# Reading a minibinder's interface, side chain by side chain

A phenylalanine sits in a surface loop of a D-Ala-D-Ala carboxypeptidase family metallohydrolase from Leptospira. Together with a nearby proline and isoleucine, it offers a binder a nonpolar patch, while glutamates give another part of the site a negative charge. Facing this target is a 64-residue minibinder that meets it with two helices.

The target sequence: MEKFLRDHKVLSVVPAEQLLRQGTDWRQTESQPFAIPPRDIWPNILSTLRVIRDLILPEIGPVTVVSGFREAEYNRKAGGAKSSRHLQFSALDMIPDSEIDSVHLKEKLFVIWQKEGSARKIGVGLYSRNRFHIDTLGFRKWEK

The starting binder: SYEEQFELYSELLKRRIKDLADLLDNYKGQSLKEVARRARQHAEIISQLANEVIRALEKMKAAQ

The predicted pose of the binder on its target:
Amino acid sequence: MEKFLRDHKVLSVVPAEQLLRQGTDWRQTESQPFAIPPRDIWPNILSTLRVIRDLILPEIGPVTVVSGFREAEYNRKAGGAKSSRHLQFSALDMIPDSEIDSVHLKEKLFVIWQKEGSARKIGVGLYSRNRFHIDTLGFRKWEK
Amino acid sequence: SYEEQFELYSELLKRRIKDLADLLDNYKGQSLKEVARRARQHAEIISQLANEVIRALEKMKAAQ
């Protein structure tokens, strides 16, 4: 996996094992902490990693990925949507490493989304505790 | 497969072990507080990856 990420110039975006994290609820759902996507869907993460590298990191700074690839059983047990973009290895849920407050995080993410979201097909979601979602499978935004 | 899990998690584990070793080898000229913070982060992820490697090995052994 690291060679694949390096060859596409996205290895330095986040630690590679973070892309394999199923989510924070893995003990409660009796699941594994990591899951390996099938090789044929590995390219799906590249557009999302480029959004993070080119748009998110410059404005928000370093992030920690708390959910990347999900297997369907974990996603169902964790209450994820059946059409979750995490199942396709296209979505990352992150928390900023900085102490940015939620109002400023929202403003920065939505400005990025308004400017670049249509061209890059960015889905952006805001959750509690400064957790936010980025995927590249459709121009849309939401808050929960 | 469990063999694919073993190979992937082992690759990641070896990389993170090297990263920790490099951090410790280069501790001079850095804040000891920052070195300790980063070393703890590496130790935590190394432990998680090692557990996955061991789990994969036990599953491979059980399948023989």

Each mutant is made from, and compared with, the best design so far, called the reference. All structures and all shifts in binding described here are computed predictions, unconfirmed by measurement.

## The Phe34 loop and its surroundings

What happens with alanine in place of the binder's Tyr9? The mutant ranks far lower. The tyrosine rests against target Phe34 and Ile36, and without it the model cannot place the binder with confidence. A methyl group probably leaves bare much of the surface that the ring covers.

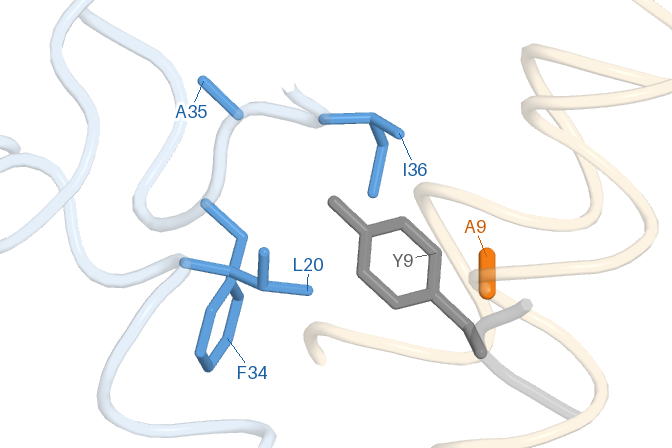
Alanine (orange) in place of Tyr9 (gray), with target Leu20, Phe34, Ala35 and Ile36 in blue. Dashes in these pictures mark polar contacts in a single prediction; a bond that most other predictions lack is treated as absent in the text.

How about aspartate in place of Arg15, glycine in place of Gln48 and alanine in place of Glu52? Together they are predicted to diminish binding. In the reference, Arg15 forms a salt bridge with target Glu2, and the other two lie against the Phe34 loop. The mutant has no reliable pose; charge repulsion or a helix loosened by glycine could contribute.

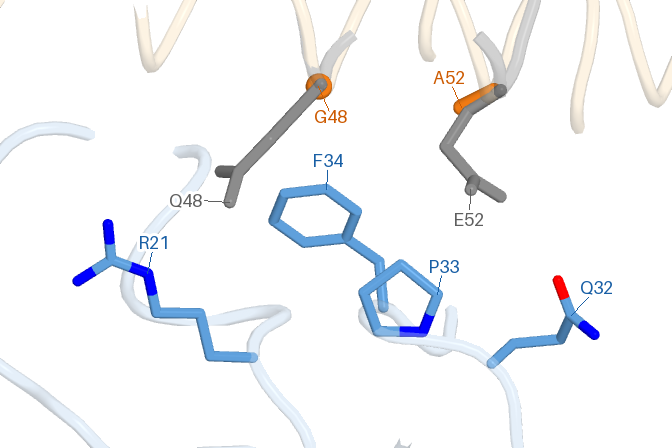
Glycine in place of Gln48 and alanine in place of Glu52, overlaid on the reference pose near target Pro33 and Phe34.

What does lysine in place of Leu12 do? By the model, it makes the design far less likely to bind. Leu12 packs against target Glu2 and Glu17, so a positive charge looks appealing, yet no dependable complex emerges. Glutamates have nonpolar stems too, and leucine may fit against them where a charge is hard to bury.

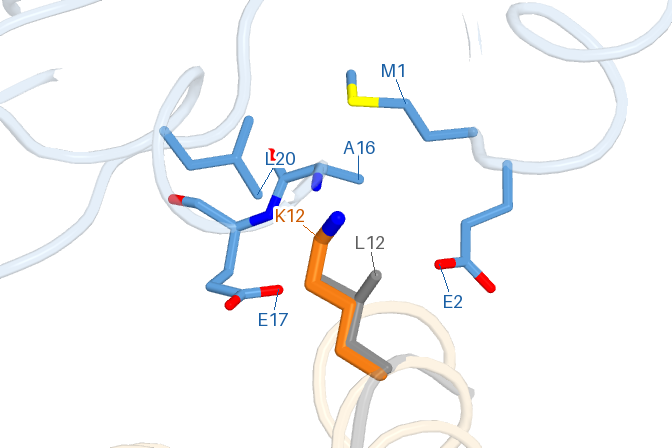
Lysine in place of Leu12, laid onto the reference pose beside target Glu2, Ala16 and Glu17.

And phenylalanine in place of Gln5, proline in place of Leu8 and leucine in place of Ile45? This combination ranks far lower. The original residues touch target Met1, Ile36 and Glu17 between them, while the mutant's placement is uncertain. Proline, which interrupts a helix's backbone hydrogen bonding, is a natural suspect but is not tested alone.

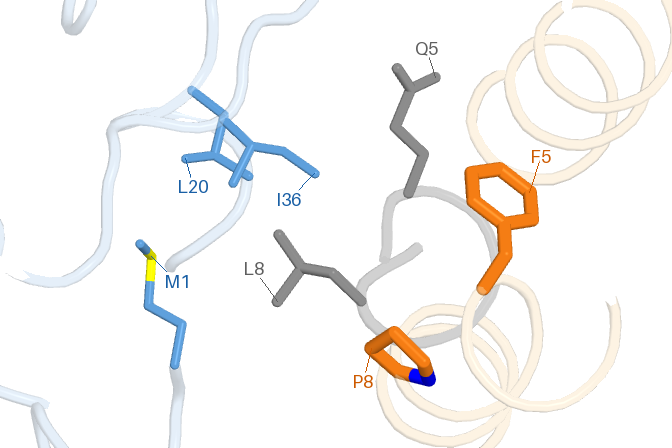
Proline in place of Leu8 and phenylalanine in place of Gln5, overlaid on the reference pose near target Met1 and Ile36.

What about isoleucine in place of Leu8? It is predicted to boost binding, and this mutant becomes the reference. The side chain keeps target Ile36 and trades Met1 for Trp42, suggesting that its different branching suits the patch. Elsewhere, binder Glu4 gains a salt bridge to target Arg39, while binder Glu11 and Leu12 settle against target Glu2 and Ala16, respectively.

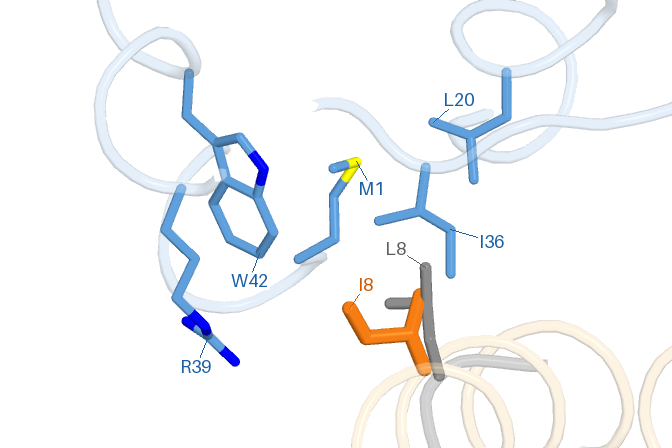
Isoleucine in place of Leu8, with target Met1, Ile36, Arg39 and Trp42.

## The target's N-terminus and the rim of the site

How does the binder fare with tryptophan in place of Gln5, leucine in place of Glu11 and asparagine in place of Glu52? It ranks far lower. Gln5 leans on target Ile36, Glu11 hydrogen-bonds to the backbone of target Met1, and Glu52 only grazes the Phe34 loop. Leucine's side chain cannot make that bond, but without a trustworthy pose the cause stays open.

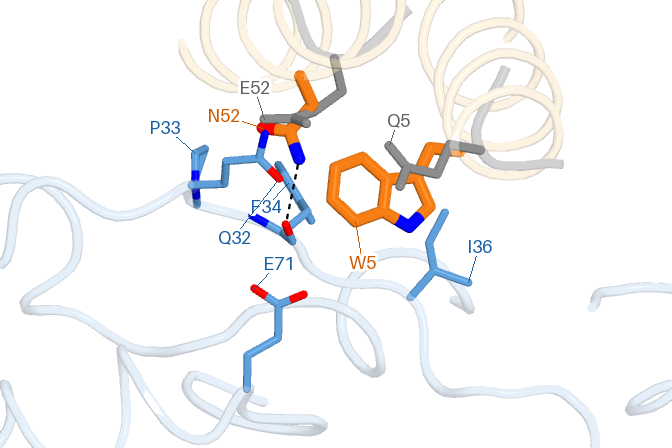
Asparagine in place of Glu52 and tryptophan in place of Gln5, with target Gln32, Pro33, Phe34 and Ile36.

What comes of tyrosine in place of Glu11 and isoleucine in place of Leu49? The pair is predicted to diminish binding sharply. Tyrosine exchanges the hydrogen bond to target Met1 for one to Glu2, and isoleucine touches target Glu17 and Phe34 just as leucine does. These contacts do not explain so large a drop.

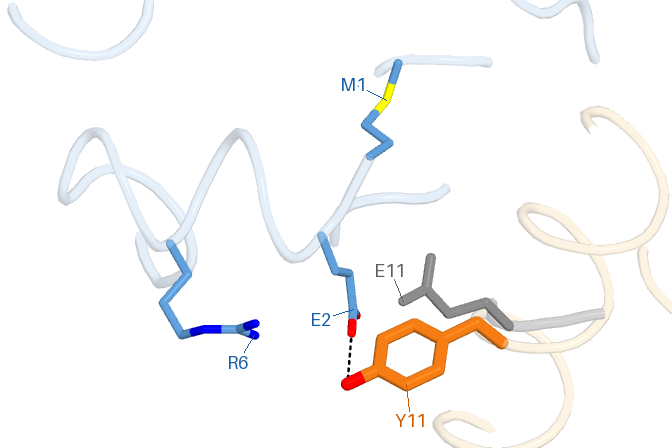
Tyrosine in place of Glu11, beside target Met1, Glu2 and Arg6.

Does serine in place of Glu11 make a difference? The ranking is essentially unchanged, so the reference stays. Serine gives up the bond to target Met1 but makes one to Glu2, and it removes a negative charge from beside that glutamate. The losses and gains may cancel.

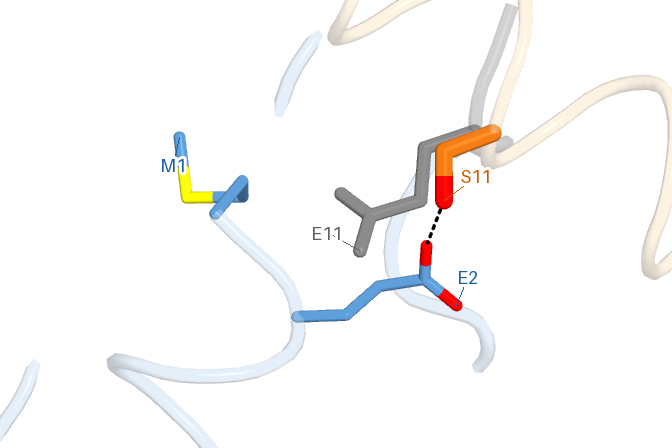
Serine in place of Glu11, next to target Met1 and Glu2.

What about aspartate in place of Gln5, alanine in place of Ile45 and asparagine in place of Arg55? By the model, the mutant is about as likely to bind, and it is not kept. Aspartate still meets target Ile36, while alanine and asparagine only brush target Glu17 and Gln32. Binder Arg16 picks up target Pro15, perhaps offsetting the lighter packing.

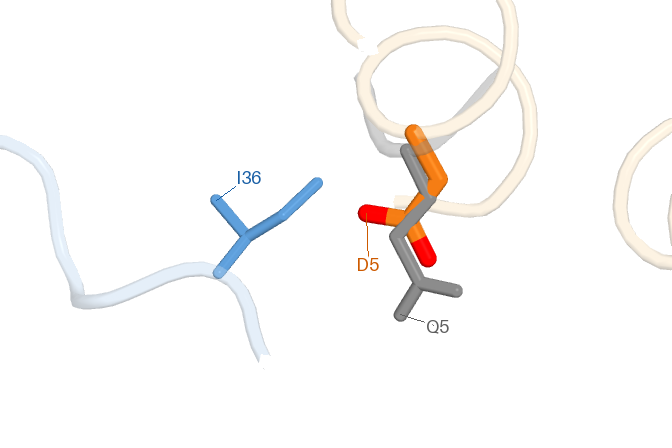
Aspartate in place of Gln5, beside target Ile36.

## From Phe34 across to Glu2

What follows from methionine in place of Gln48, lysine in place of Leu49 and leucine in place of Glu52? The design ranks far lower. In the reference, Gln48 lies on target Pro33 and Phe34, and Leu49 spans target Glu17 and Phe34. The mutant's pose is unresolved, though a charge at that packed leucine position could be costly.

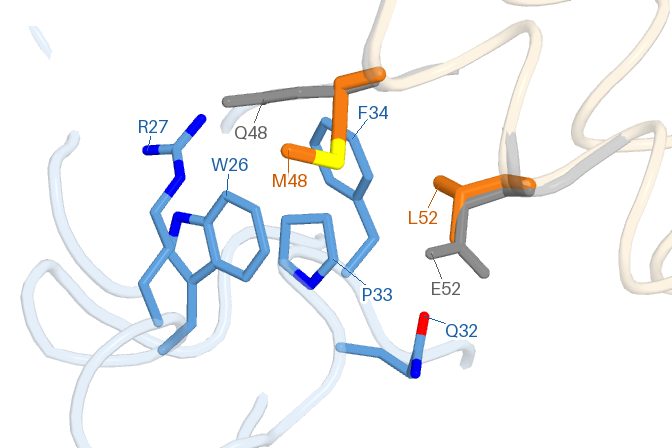
Methionine in place of Gln48 and leucine in place of Glu52, laid onto the reference pose near target Trp26, Pro33 and Phe34.

How do tryptophan in place of Ile8, tyrosine in place of Leu12 and lysine in place of Arg55 perform? They are predicted to diminish binding greatly. Ile8 sits against target Ile36 and Trp42, Leu12 against Glu2, Ala16 and Glu17, and Arg55 against Gln32. The model finds no convincing arrangement afterward, possibly because the large rings crowd the interface.

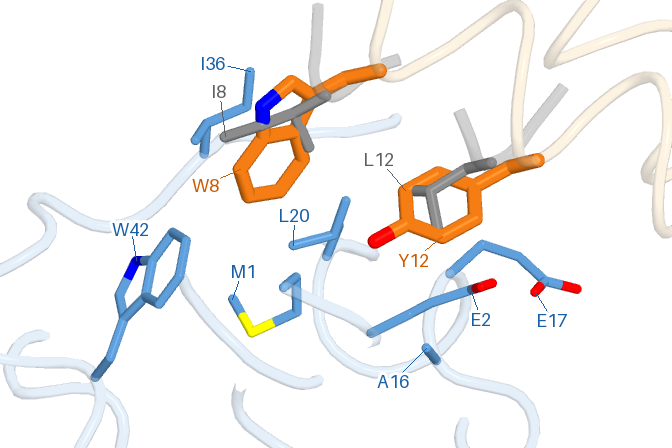
Tyrosine in place of Leu12 and tryptophan in place of Ile8, with target Glu2, Glu17, Ile36 and Trp42.

And tryptophan in place of Gln5, histidine in place of Glu11 and tyrosine in place of Arg15? This mutant is far less likely to bind, by the model. Tyrosine cannot reproduce Arg15's salt bridge to target Glu2, and tryptophan may be too bulky beside target Ile36. With the pose uncertain, no single substitution can be blamed.

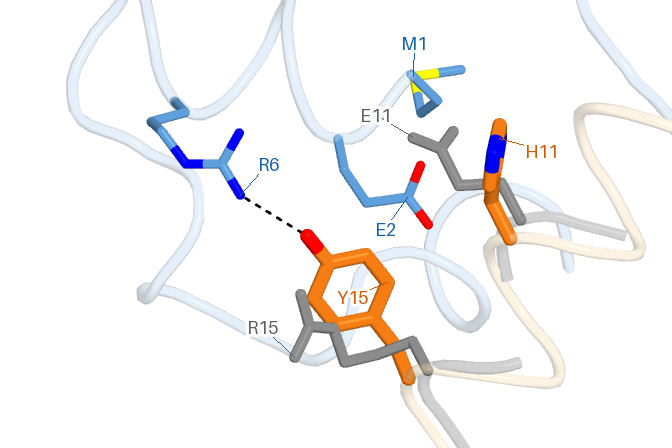
Tyrosine in place of Arg15 and histidine in place of Glu11, near target Met1, Glu2 and Arg6.

## Around target Glu17

What is the effect of valine in place of Ile45 and tyrosine in place of Leu49? The mutant ranks far lower. Both original residues press on target Glu17, with Leu49 also reaching Phe34, and their replacements cannot be reliably placed. Since position 45 accepts alanine in an earlier mutant, the tyrosine seems the likelier cause.

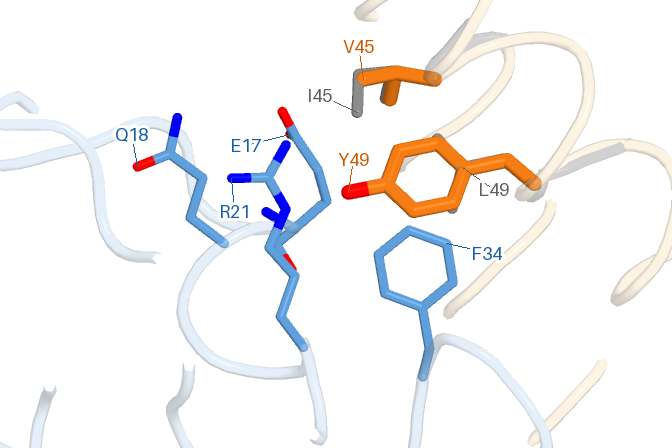
Tyrosine in place of Leu49 and valine in place of Ile45, overlaid on the reference pose near target Glu17, Arg21 and Phe34.

What about lysine in place of Arg16 and serine in place of Ile45? This mutant ranks higher, and both substitutions carry forward. Lysine preserves the packing and salt bridge with target Glu17. Serine swaps packing on that glutamate for a hydrogen bond to target Arg21, so a small polar group may suit this charged neighborhood, although neither change is isolated.

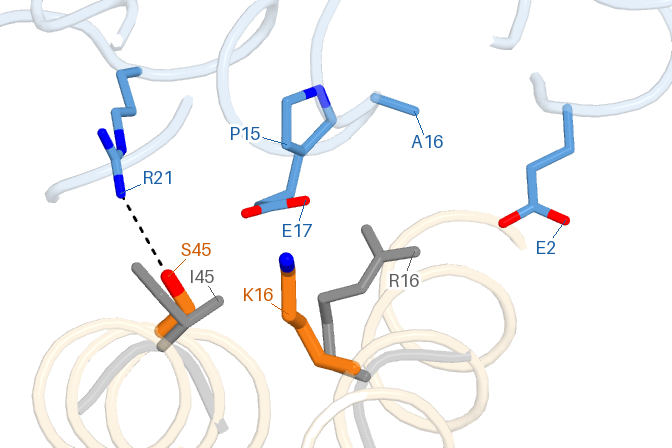
Lysine in place of Arg16 and serine in place of Ile45, with target Glu17 and Arg21.

What happens with serine in place of Arg15, arginine in place of Lys16 and serine in place of Glu52? The set is predicted to boost binding and gives the new reference. Ser15 hydrogen-bonds to target Glu2 instead of forming a salt bridge, while Arg16 now pairs with both Glu2 and Glu17 and rests on Pro15. Ser52, like the glutamate before it, hardly meets the target.

Binder Arg37 also gains a salt bridge to target Asp97, and Leu12 regains contact with target Glu2. In exchange, binder Glu11 loses a backbone hydrogen bond with target Glu2, and Gln48 loses touch with target Trp26. One arginine serving both glutamates plausibly helps, but the credit belongs to the set.

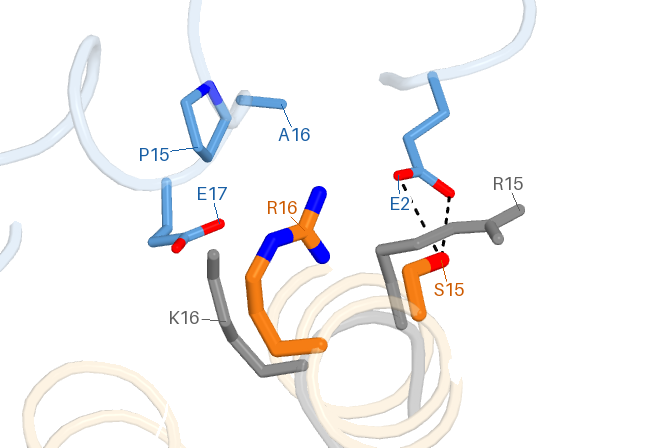
Arginine in place of Lys16 and serine in place of Arg15, with target Glu2, Pro15 and Glu17.

## Along both binder helices

How do glutamine in place of Leu49 and methionine in place of Arg55 fare? By the model, the design is far less likely to bind. Leu49 covers target Glu17 and Phe34, and Arg55 hydrogen-bonds to target Gln32. The mutant has no well-defined pose, perhaps because one substitution makes a nonpolar contact polar and the other does the reverse.

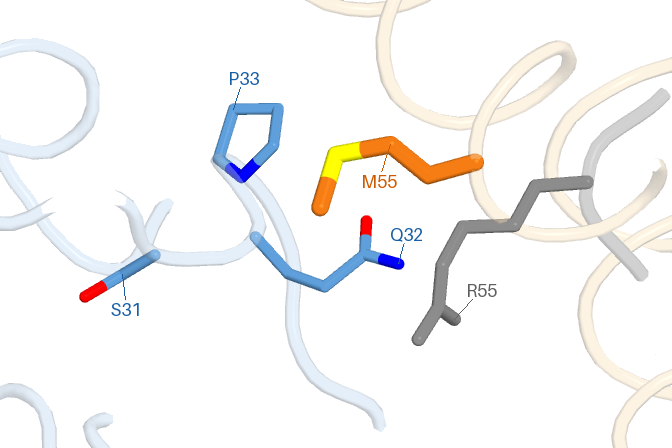
Methionine in place of Arg55, near target Ser31, Gln32 and Pro33.

What about glutamine in place of Glu4 and arginine in place of Tyr9? The pair ranks far lower. Glu4 only skims target Ile36 in this reference, whereas Tyr9 packs against both Phe34 and Ile36. As with alanine at position 9, the model cannot settle on a complex, which points toward the missing ring.

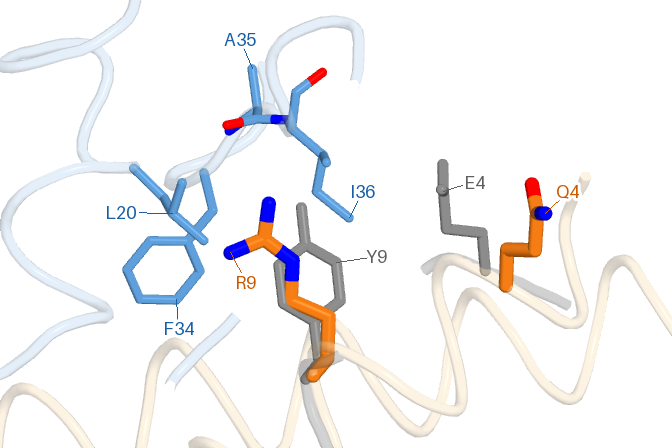
Arginine in place of Tyr9 and glutamine in place of Glu4, laid onto the reference pose near target Phe34 and Ile36.

What results from isoleucine in place of Leu12, lysine in place of Arg16 and methionine in place of Gln48? They are predicted to diminish binding steeply. Isoleucine retains target Glu2 and Glu17, and methionine keeps Phe34 while trading Pro33 for Trp26. Lysine holds target Glu17 but loses Glu2 and Pro15, and binder Arg37 stops packing against target Asp97. The lost salt bridge may matter more now that position 15 cannot supply one.

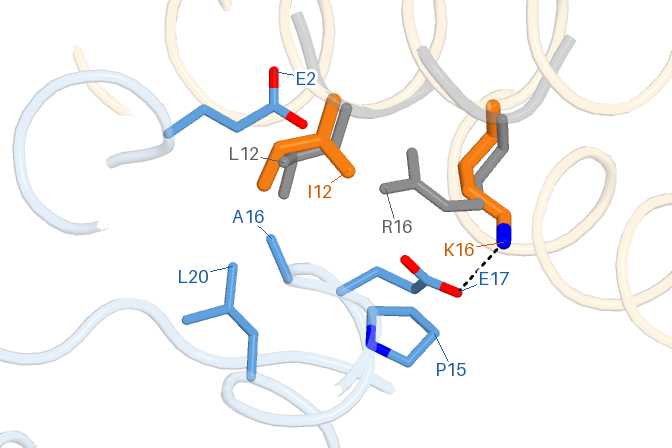
Isoleucine in place of Leu12 and lysine in place of Arg16, with target Glu2, Pro15 and Glu17.

How does lysine in place of Leu12 behave in this reference? It again ranks far lower. Leucine's contacts with target Glu2 and Glu17 give way to an uncertain pose, supporting the idea that fit matters more here than opposite charge.

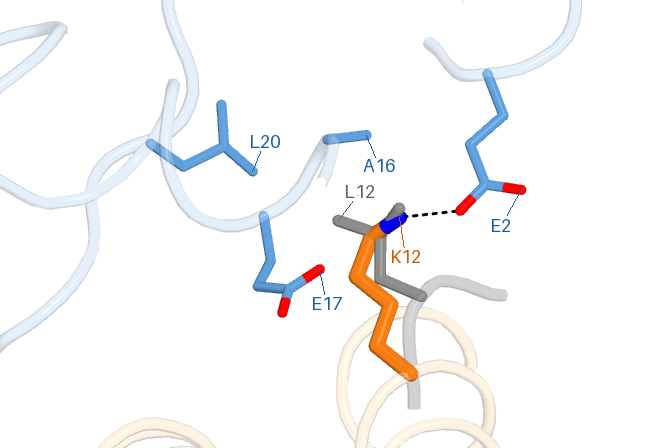
Lysine in place of Leu12, overlaid on the reference pose beside target Glu2, Ala16, Glu17 and Leu20.

## The whole interface

The best design of the series ranks far higher than the start. It carries isoleucine in place of Leu8 and serine in place of each of Arg15, Ile45 and Glu52, with position 16 back at arginine.

Its sequence: SYEEQFEIYSELLKSRIKDLADLLDNYKGQSLKEVARRARQHAESISQLANSVIRALEKMKAAQ

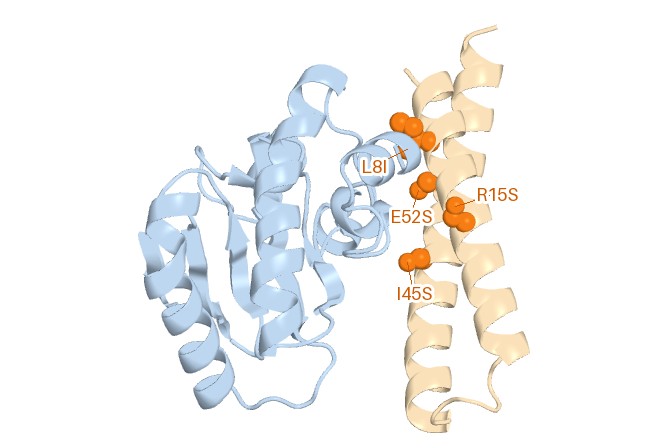
The final complex, with the target in pale blue, the binder in pale orange and side chains that differ from the start as orange spheres.

The predictions favor a binder whose nonpolar center is closely fitted: isoleucine at 8 against target Ile36 and Trp42, tyrosine at 9 against Phe34 and Ile36, and leucine at 12 against Glu2 and Glu17. Leucine at 49, spanning target Glu17 and Phe34, appears to belong with them, since every mutant replacing it ranks far lower, though always with other substitutions present.

Around that center, they favor arginine at 16 reaching both target glutamates, and small hydrogen-bonding side chains at 15, facing target Glu2, and at 45, facing Glu17 and Arg21. These preferences come from combined substitutions. Binder Gln48 and Arg55 line the Phe34 loop in the final model, while positions 11 and 52 can accept serine.

What the predictions argue against most clearly is stripping the ring from position 9 or putting lysine at 12, however inviting the nearby acids look. With less certainty, they also disfavor proline or glycine within the helices and bulky aromatic rings at 5, 8, 12 or 49.